# Nanobody design against a Thauera SRPBCC domain-containing protein

The site on this SRPBCC domain-containing protein from Thauera sp. is an uneven patch of loops and helix, rich in leucine and aromatic side chains and interrupted by a few charges. A binder has to fit that oily surface while leaving its polar groups access to water or a partner. Here the binder is a 122-residue nanobody (VHH). All structures and binding effects below come from computation rather than experiment.

Target sequence: MLAGNASPRVFREGFFCLRLETEVFVDAPVESVWEILVRVDRYAEWNPALPEAAGEAVVGGELHVLIEWPGLKRDRYRLRVTEVEAGKSFAWLGHFGVRGLMDGLHRFELEPRASGGVVVRQRETFSGLLVPLFAPWLRDNVLRGFVQVNEALRERVESERRAAAS

Starting nanobody: QVQLQESGGGLVQAGGSLRLSCAASGNISGKSVMGWYRQAPGKERELVAGIPLGRAKAYADSVKGRFTISRDNAKNTVYLQMNSLKPEDTAVYYCAVIFGNRRRPGDLDEYWGQGTQVTVSS

A model of the two together, with the target as the first chain:
């Protein structure tokens, strides 16, 4: 609680739309967090959900990832980058099967604190025909994985800061 | 295991109506979703309307208020009533039935029809 992390949140935004939100506090300048978030080709070094990742963080660009998640068949995805606002937000859209079946809009948002450090909000909006079938699984399993990714991001940023200071 | 037969496509003037039908053979009761998708030339296939679990209905924003999906479980048939058609509705329309594994979302069984052409002239 005193570490600055809020509890995960779930918003049911309609029968076919579910938004999951998590956050983590990172004791670093926003620029340090941003550099790690946009280096997609290095995600495999720290992001436990994405053991393979490639692509450039430019709007309209394509990312190619291998997703590894408990309870999910390990598989490759093409993601389309939808938002890149330096030091503020980075987002992509992925499709699980055909577009509209299950789509995930993944977003990182960075909020610098006046007292120092950055709150990193990781959110996913799932939408599509399959959402009602998988909503309980999404609530129970995906949020836990996002918390693990958030912790890994913090560890990576803080580790790089320690290395730079030496 | 599931076979889908679409019918009801054709050529229609803008502002007109068509009713698409998709008859499924095999057991599609229980934990399935049925829907209509469309694909215009050079475009990705996209959801038009769907009925997960037989009651709630989903529509693409571009067709809300104009299209109505319905399902007759006794006949294993899903219908798409298309009113106020526009030239941008021109596409091949595909019926799909999808069975989901709620614990492993990547383990979907997808069944697709061969498609039916809808052409809306101005």
């Amino acid at each position: 609680m005193l570490a600055g992390n809020a509890s995960p949140r779930v918003f049911r935004e309609g029968f076919f739309c579910l938004r999951l939100e998590t956050e983590v506090f990172v004791d670093a300048p926003v620029e340090s967090v941003w550099e790690i978030l946009v280096r997609v080709d290095r995600y495999a070094e720290w992001n436990p959900a994405l053991p393979e990742a490639a692509g450039e963080a430019v709007v309209g660009g394509e990312l190619h990832v291998l997703i590894e998640w408990p309870g999910l068949k390990r598989d490759r995805y093409r993601l389309r980058v939808t938002e890149v606002e330096a030091g503020k937000s980075f987002a992509w859209l992925g499709h699980f099967g055909v577009r509209g079946l299950m789509d995930g809009l993944h977003r990182f948002e960075l909020e610098p604190r006046a007292s120092g450090g950055v709150v990193v909000r990781q959110r996913e909006t799932f939408s599509g025909l399959l959402v009602p079938l998988f909503a309980p699984w999404l609530r129970d399993n995906v949020l836990r994985g996002f918390v693990q990714v958030n912790e890994a991001l913090r560890e990576r940023v803080e580790s790089e800061r320690r290395a730079a200071a030496s | 295991q599931v076979q889908l037969q679409e019918s009801g496509g054709g050529l229609v003037q803008a502002g007109g109506s068509l009713r698409l039908s998709c008859a499924a053979s095999g057991n599609i009761s229980g934990k399935s979703v049925m829907g209509w998708y469309r694909q215009a030339p050079g475009k990705e296939r996209e959801l038009v309307a769907g009925i997960p679990l037989g009651r709630a209905k989903a529509y693409a924003d571009s067709v809300k208020g104009r299209f109505t999906i319905s399902r007759d479980n006794a006949k294993n048939t899903v219908y798409l009533q298309m009113n106020s058609l526009k030239p941008e509705d021109t596409a091949v329309y595909y019926c799909a039935v999808i069975f989901g594994n709620r614990r492993r979302p990547g383990d979907l069984d997808e069944y697709w029809g061969q498609g039916t052409q809808v052409t809306v002239s101005s």

Residues are numbered sequentially along each chain, not by an antibody scheme. Each step edits the reference, meaning the best design so far, and is compared with it.

Step 1. L53N/G106D changes the nanobody's CDR2 and CDR3 together. The starting design has no reliable pose, so neither old residue has known contacts. Predicted affinity increases, and the double variant becomes the reference. D106 lies against target L72 and F96 and hydrogen-bonds to the backbone of target K73, while N53 makes no consistent contact. The aspartate may anchor CDR3, or the asparagine may remove an exposed hydrophobic group, but their effects cannot be separated.

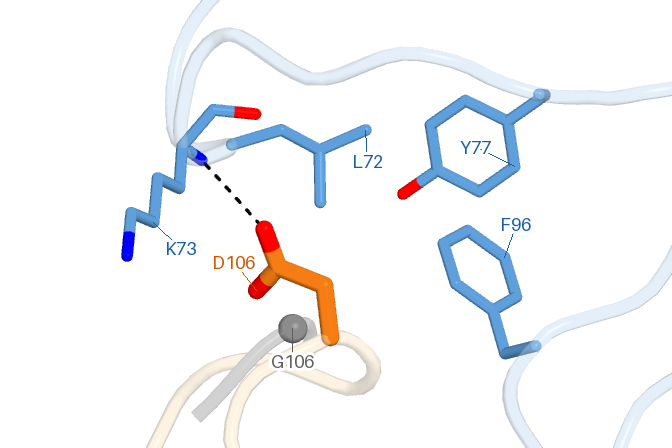
G106D is shown near target L72, K73, Y77 and F96, with the old side chain in gray, the new one in orange and target residues in blue. In every panel, a dashed line is a polar contact in that particular model; the text follows the consensus of the predictions, so the two can differ.

Step 2. G50I adds a branched side chain in CDR2, where the glycine only grazes target L129. Predicted affinity decreases sharply, and G50 stays. The model no longer settles on a binding mode. Although isoleucine is a chemical match for leucine, there is probably no room for it here.

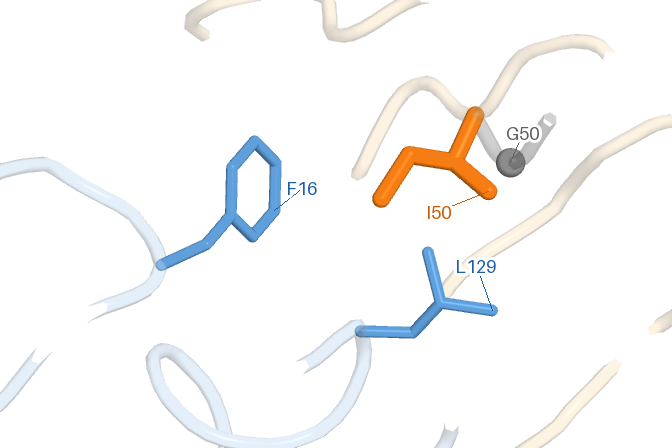
G50I is shown with target F16 and L129.

Step 3. D106Y replaces the CDR3 aspartate that touches target L72 and F96 and bonds to the K73 backbone. The variant underperforms in silico and is dropped. Its placement on the target is uncertain. A large ring may fit poorly where a short polar side chain sat, even with hydrophobic neighbors nearby.

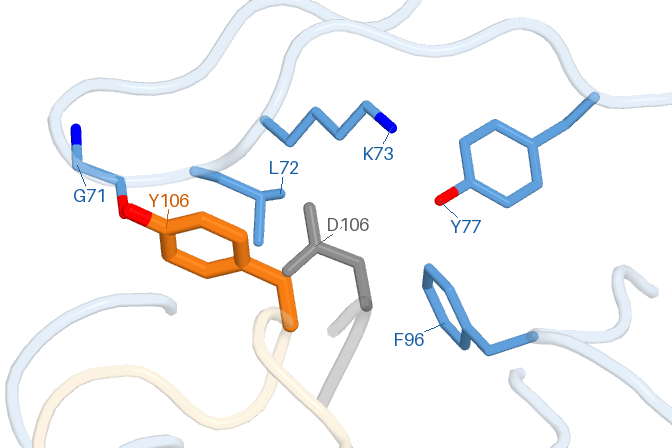
D106Y is shown among target G71, L72, K73, Y77 and F96.

Step 4. L108Q puts an amide in place of a CDR3 leucine that rests on target L130 and F134. The edit is predicted to impair binding severely, so L108 is kept. No dependable pose remains. Glutamine likely pays to shed its water and finds no hydrogen-bond partner between these nonpolar side chains.

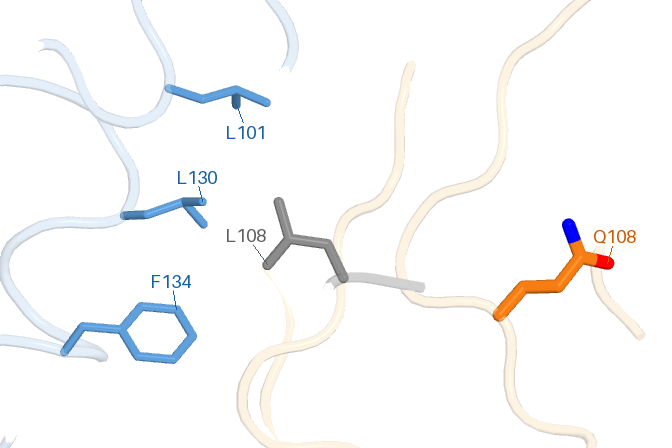
L108Q is laid onto the reference pose beside target L101, L130 and F134.

Step 5. P52T exchanges the CDR2 proline that contacts target F16 and L129. Predicted affinity is essentially unchanged, and the reference stands. T52 keeps the F16 contact but not the one with L129, while nanobody I98 picks up target L130. The proline ring seems dispensable when another compact residue can meet F16.

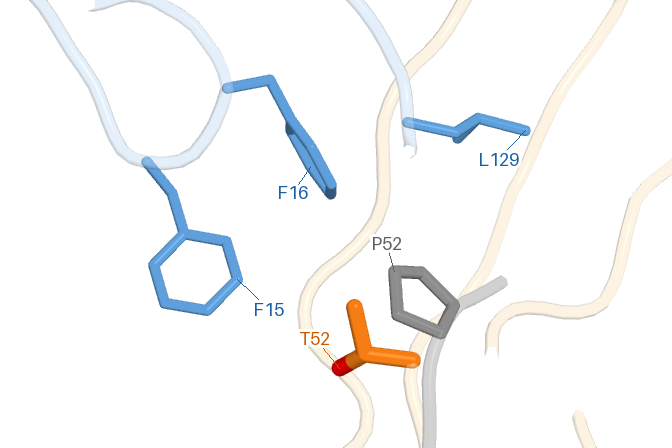
P52T is shown with target F15, F16 and L129.

Step 6. I98W enlarges a CDR3 residue whose only partner is target L101. Predicted affinity is much higher, and this variant takes over as the reference. W98 spans target L101, L129 and L130, and its broad ring probably fills space that isoleucine leaves open. The surrounding interface shifts too. Nanobody Y37 gains a hydrogen bond to the target R99 backbone, and P52 reaches target F15. Nanobody Y37, R45 and L47 give up packing against target L101, V98 and G100, respectively.

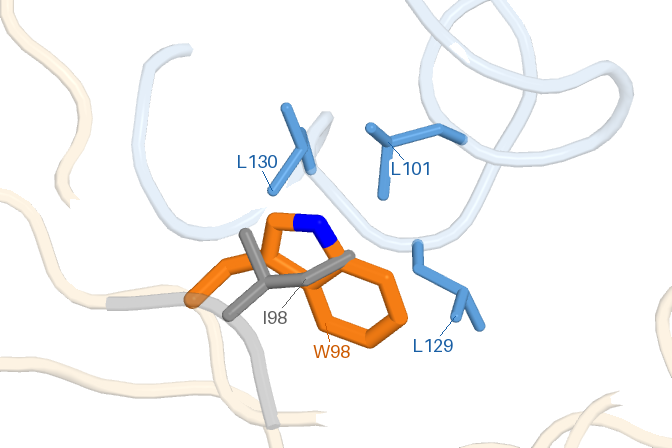
I98W is shown against target L101, L129 and L130.

Step 7. L108R brings a positive charge to the leucine position facing target L130 and F134. Predicted affinity decreases steeply, and the edit is discarded. The complex loses its well-defined pose. As with glutamine, the likely cost is burying a polar group in a hydrophobic patch.

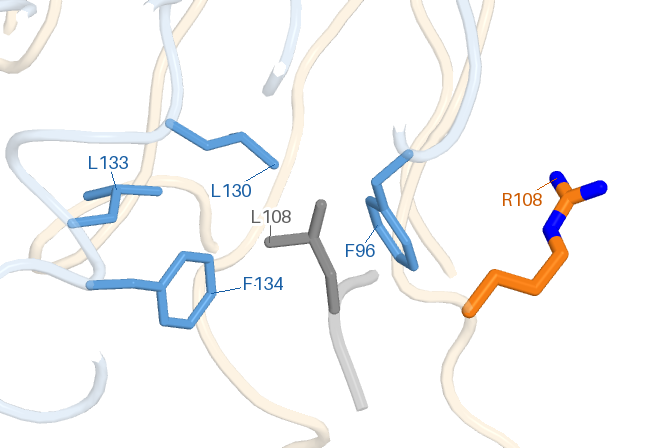
L108R is laid onto the reference pose near target F96, L130, L133 and F134.

Step 8. L108V shortens the same leucine, still in contact with target L130 and F134. The variant performs about as well as the reference in silico and is not adopted. V108 holds both contacts, and nanobody L47 regains target G100. Taken with the glutamine and arginine results, this suggests that nonpolar character matters more here than exact length.

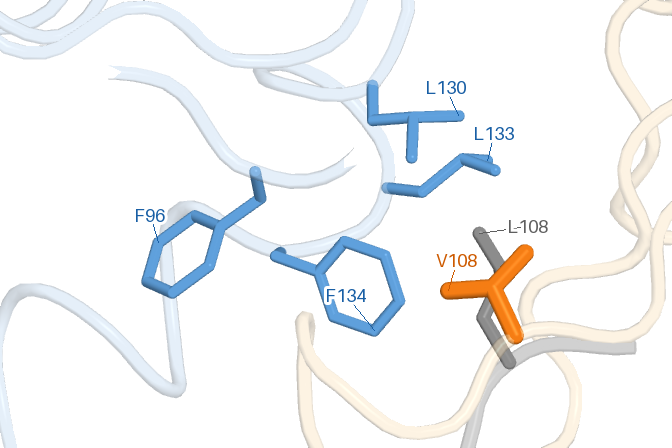
L108V is shown with target F96, L130, L133 and F134.

Step 9. G50N places a small polar side chain at the CDR2 glycine that brushes target L129. Predicted affinity is far lower, so the glycine remains. No binding mode can be assigned with confidence. Since polar asparagine and nonpolar isoleucine both fare badly, lack of space is the simplest explanation.

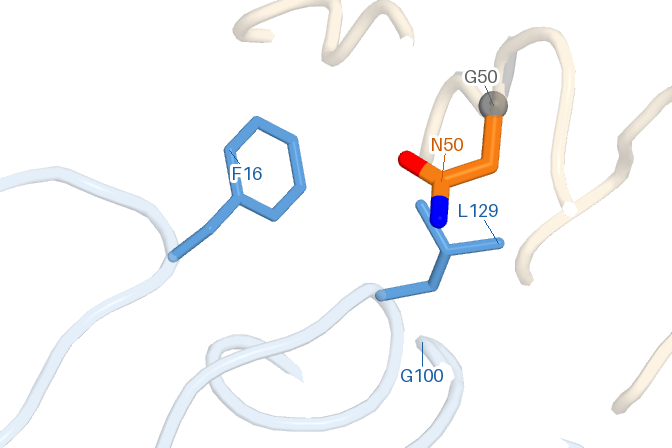
G50N is laid onto the reference pose beside target F16, G100 and L129.

Step 10. G50Y/R104E pairs a ring at that glycine, next to target L129, with a charge reversal in CDR3. R104 leans on target G71 and hydrogen-bonds to its backbone. The pair underperforms badly in silico and is set aside. Without a credible pose, there are no new contacts to read. Crowding at position 50 would fit the earlier steps, but glutamate also cannot donate hydrogen bonds as arginine does, so either edit may contribute.

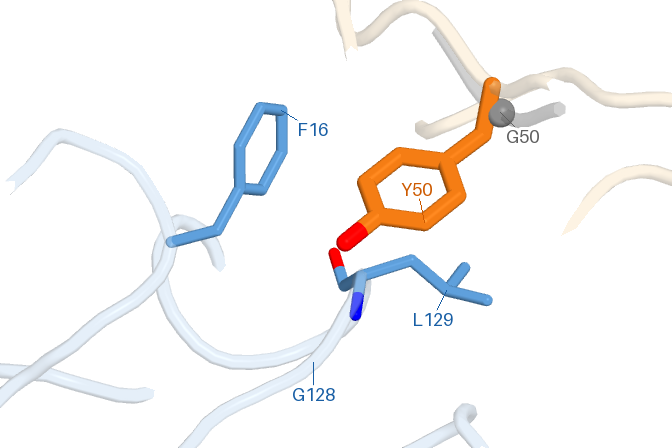
G50Y is shown with target F16, G128 and L129.

Step 11. A56W/W98Y enlarges a CDR2 alanine that touches target F15 and F16, and shrinks the tryptophan covering target L101, L129 and L130. Predicted affinity decreases greatly, and neither edit is kept. The nanobody's position becomes uncertain. W56 could crowd the phenylalanines, and Y98 could cover the leucines less well, but this step cannot tell the two apart.

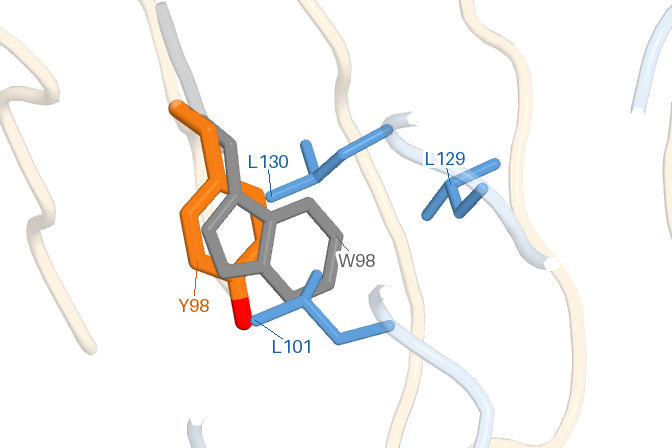
W98Y is shown against target L101, L129 and L130.

Step 12. R104K swaps one basic residue for another where CDR3 touches target G71 and bonds to its backbone. The edit is predicted to leave binding about the same, so R104 stays. K104 preserves the hydrogen bond and lies along target L72 and W137. A long, positively charged donor of either kind appears to serve.

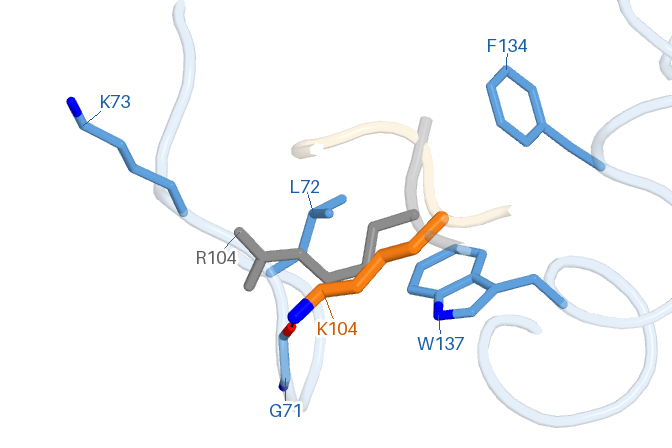
R104K is shown among target G71, L72, K73, F134 and W137.

Step 13. V33F enlarges the CDR1 valine that sits on target L129 and L133. Predicted affinity is lower, and V33 is retained. F33 keeps both partners and adds target L130 and P132, while nanobody R104 reaches target W137. However, nanobody L47 loses target L129, and D106 loses its bond to the target K73 backbone. The ring may shift the nanobody enough to cost more than its extra contacts return.

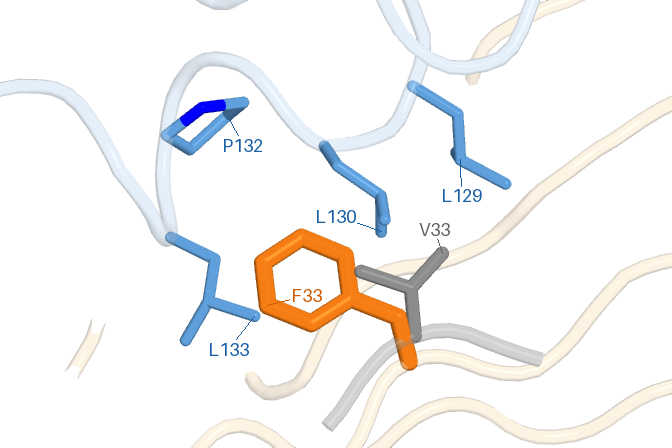
V33F is shown with target L129, L130, P132 and L133.

Step 14. W98Y/P105K alters two CDR3 residues, the tryptophan on target L101, L129 and L130 and a proline on target F134 and W137. The combination is predicted to impair binding heavily and is not carried forward. It yields no trustworthy pose. W98Y also appears in step 11, which casts suspicion on it, but it is never tested alone. A lysine charge against two aromatic rings could be costly as well.

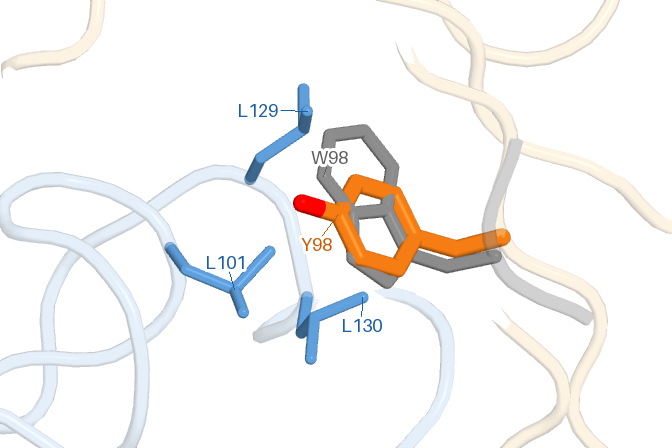
W98Y is shown beside target L101, L129 and L130.

Step 15. P105L replaces that proline on target F134 and W137, with W98 left in place. The variant outperforms the reference in silico and succeeds it. L105 keeps both aromatic contacts and extends to target L72 and F96. The backbones of L105 and D106 now hydrogen-bond with the target G71 backbone, while the bonds from nanobody R104 to G71 and from D106 to K73 disappear. Leucine probably helps through its longer nonpolar reach and through the backbone NH that proline lacks.

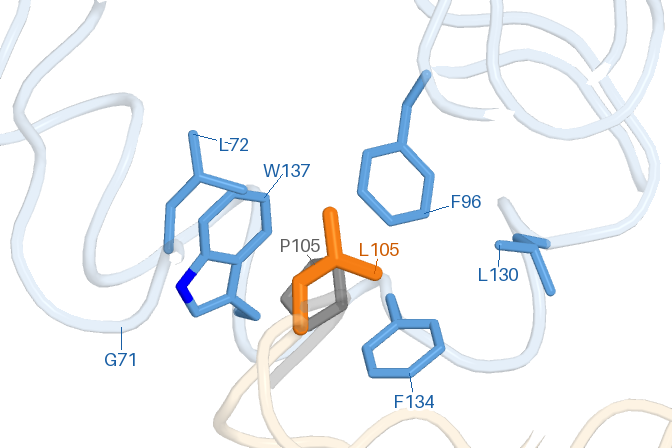
P105L is shown among target G71, L72, F96, L130, F134 and W137.

The best design overall carries L53N/G106D/I98W/P105L. Its predicted affinity is much higher than that of the start, and its interface is modelled with confidence.

Final nanobody: QVQLQESGGGLVQAGGSLRLSCAASGNISGKSVMGWYRQAPGKERELVAGIPNGRAKAYADSVKGRFTISRDNAKNTVYLQMNSLKPEDTAVYYCAVWFGNRRRLDDLDEYWGQGTQVTVSS

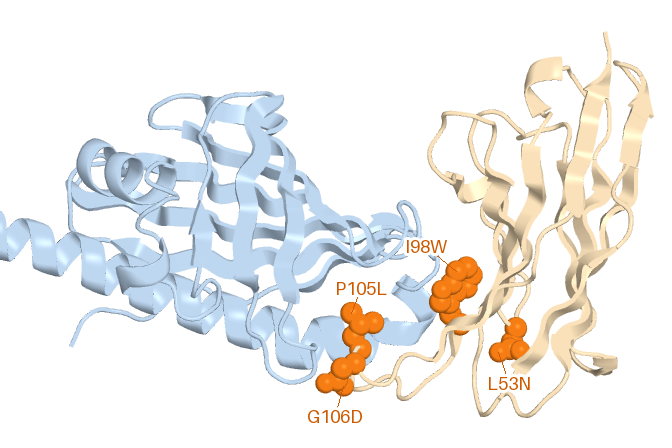
The final complex is shown with the target in pale blue, the nanobody in pale orange and the side chains that differ from the start as orange spheres.

Against this target, the predictions favor a hydrophobic core built on CDR3. They prefer tryptophan at nanobody position 98, over target L101, L129 and L130, and leucine at 105, against target L72, F96, F134 and W137. Position 108 takes leucine or valine to meet target L130 and F134. Compact residues support this core, with V33 on target L129 and L133, and P52 and A56 on target F15 and F16.

Around the core, the modelled interface is more polar. Aspartate is preferred to tyrosine at 106, and arginine or lysine suits 104. Nanobody E44 and R103 form salt bridges with target R99 and D140, respectively, and nanobody Y37 and R102 bond to the target backbone, though no step tests these four.

The predictions argue against polar or charged residues at 108, added bulk at glycine 50 and phenylalanine at 33. Tyrosine at 98, tryptophan at 56, glutamate at 104 and lysine at 105 are suspect, but each appears only alongside another edit.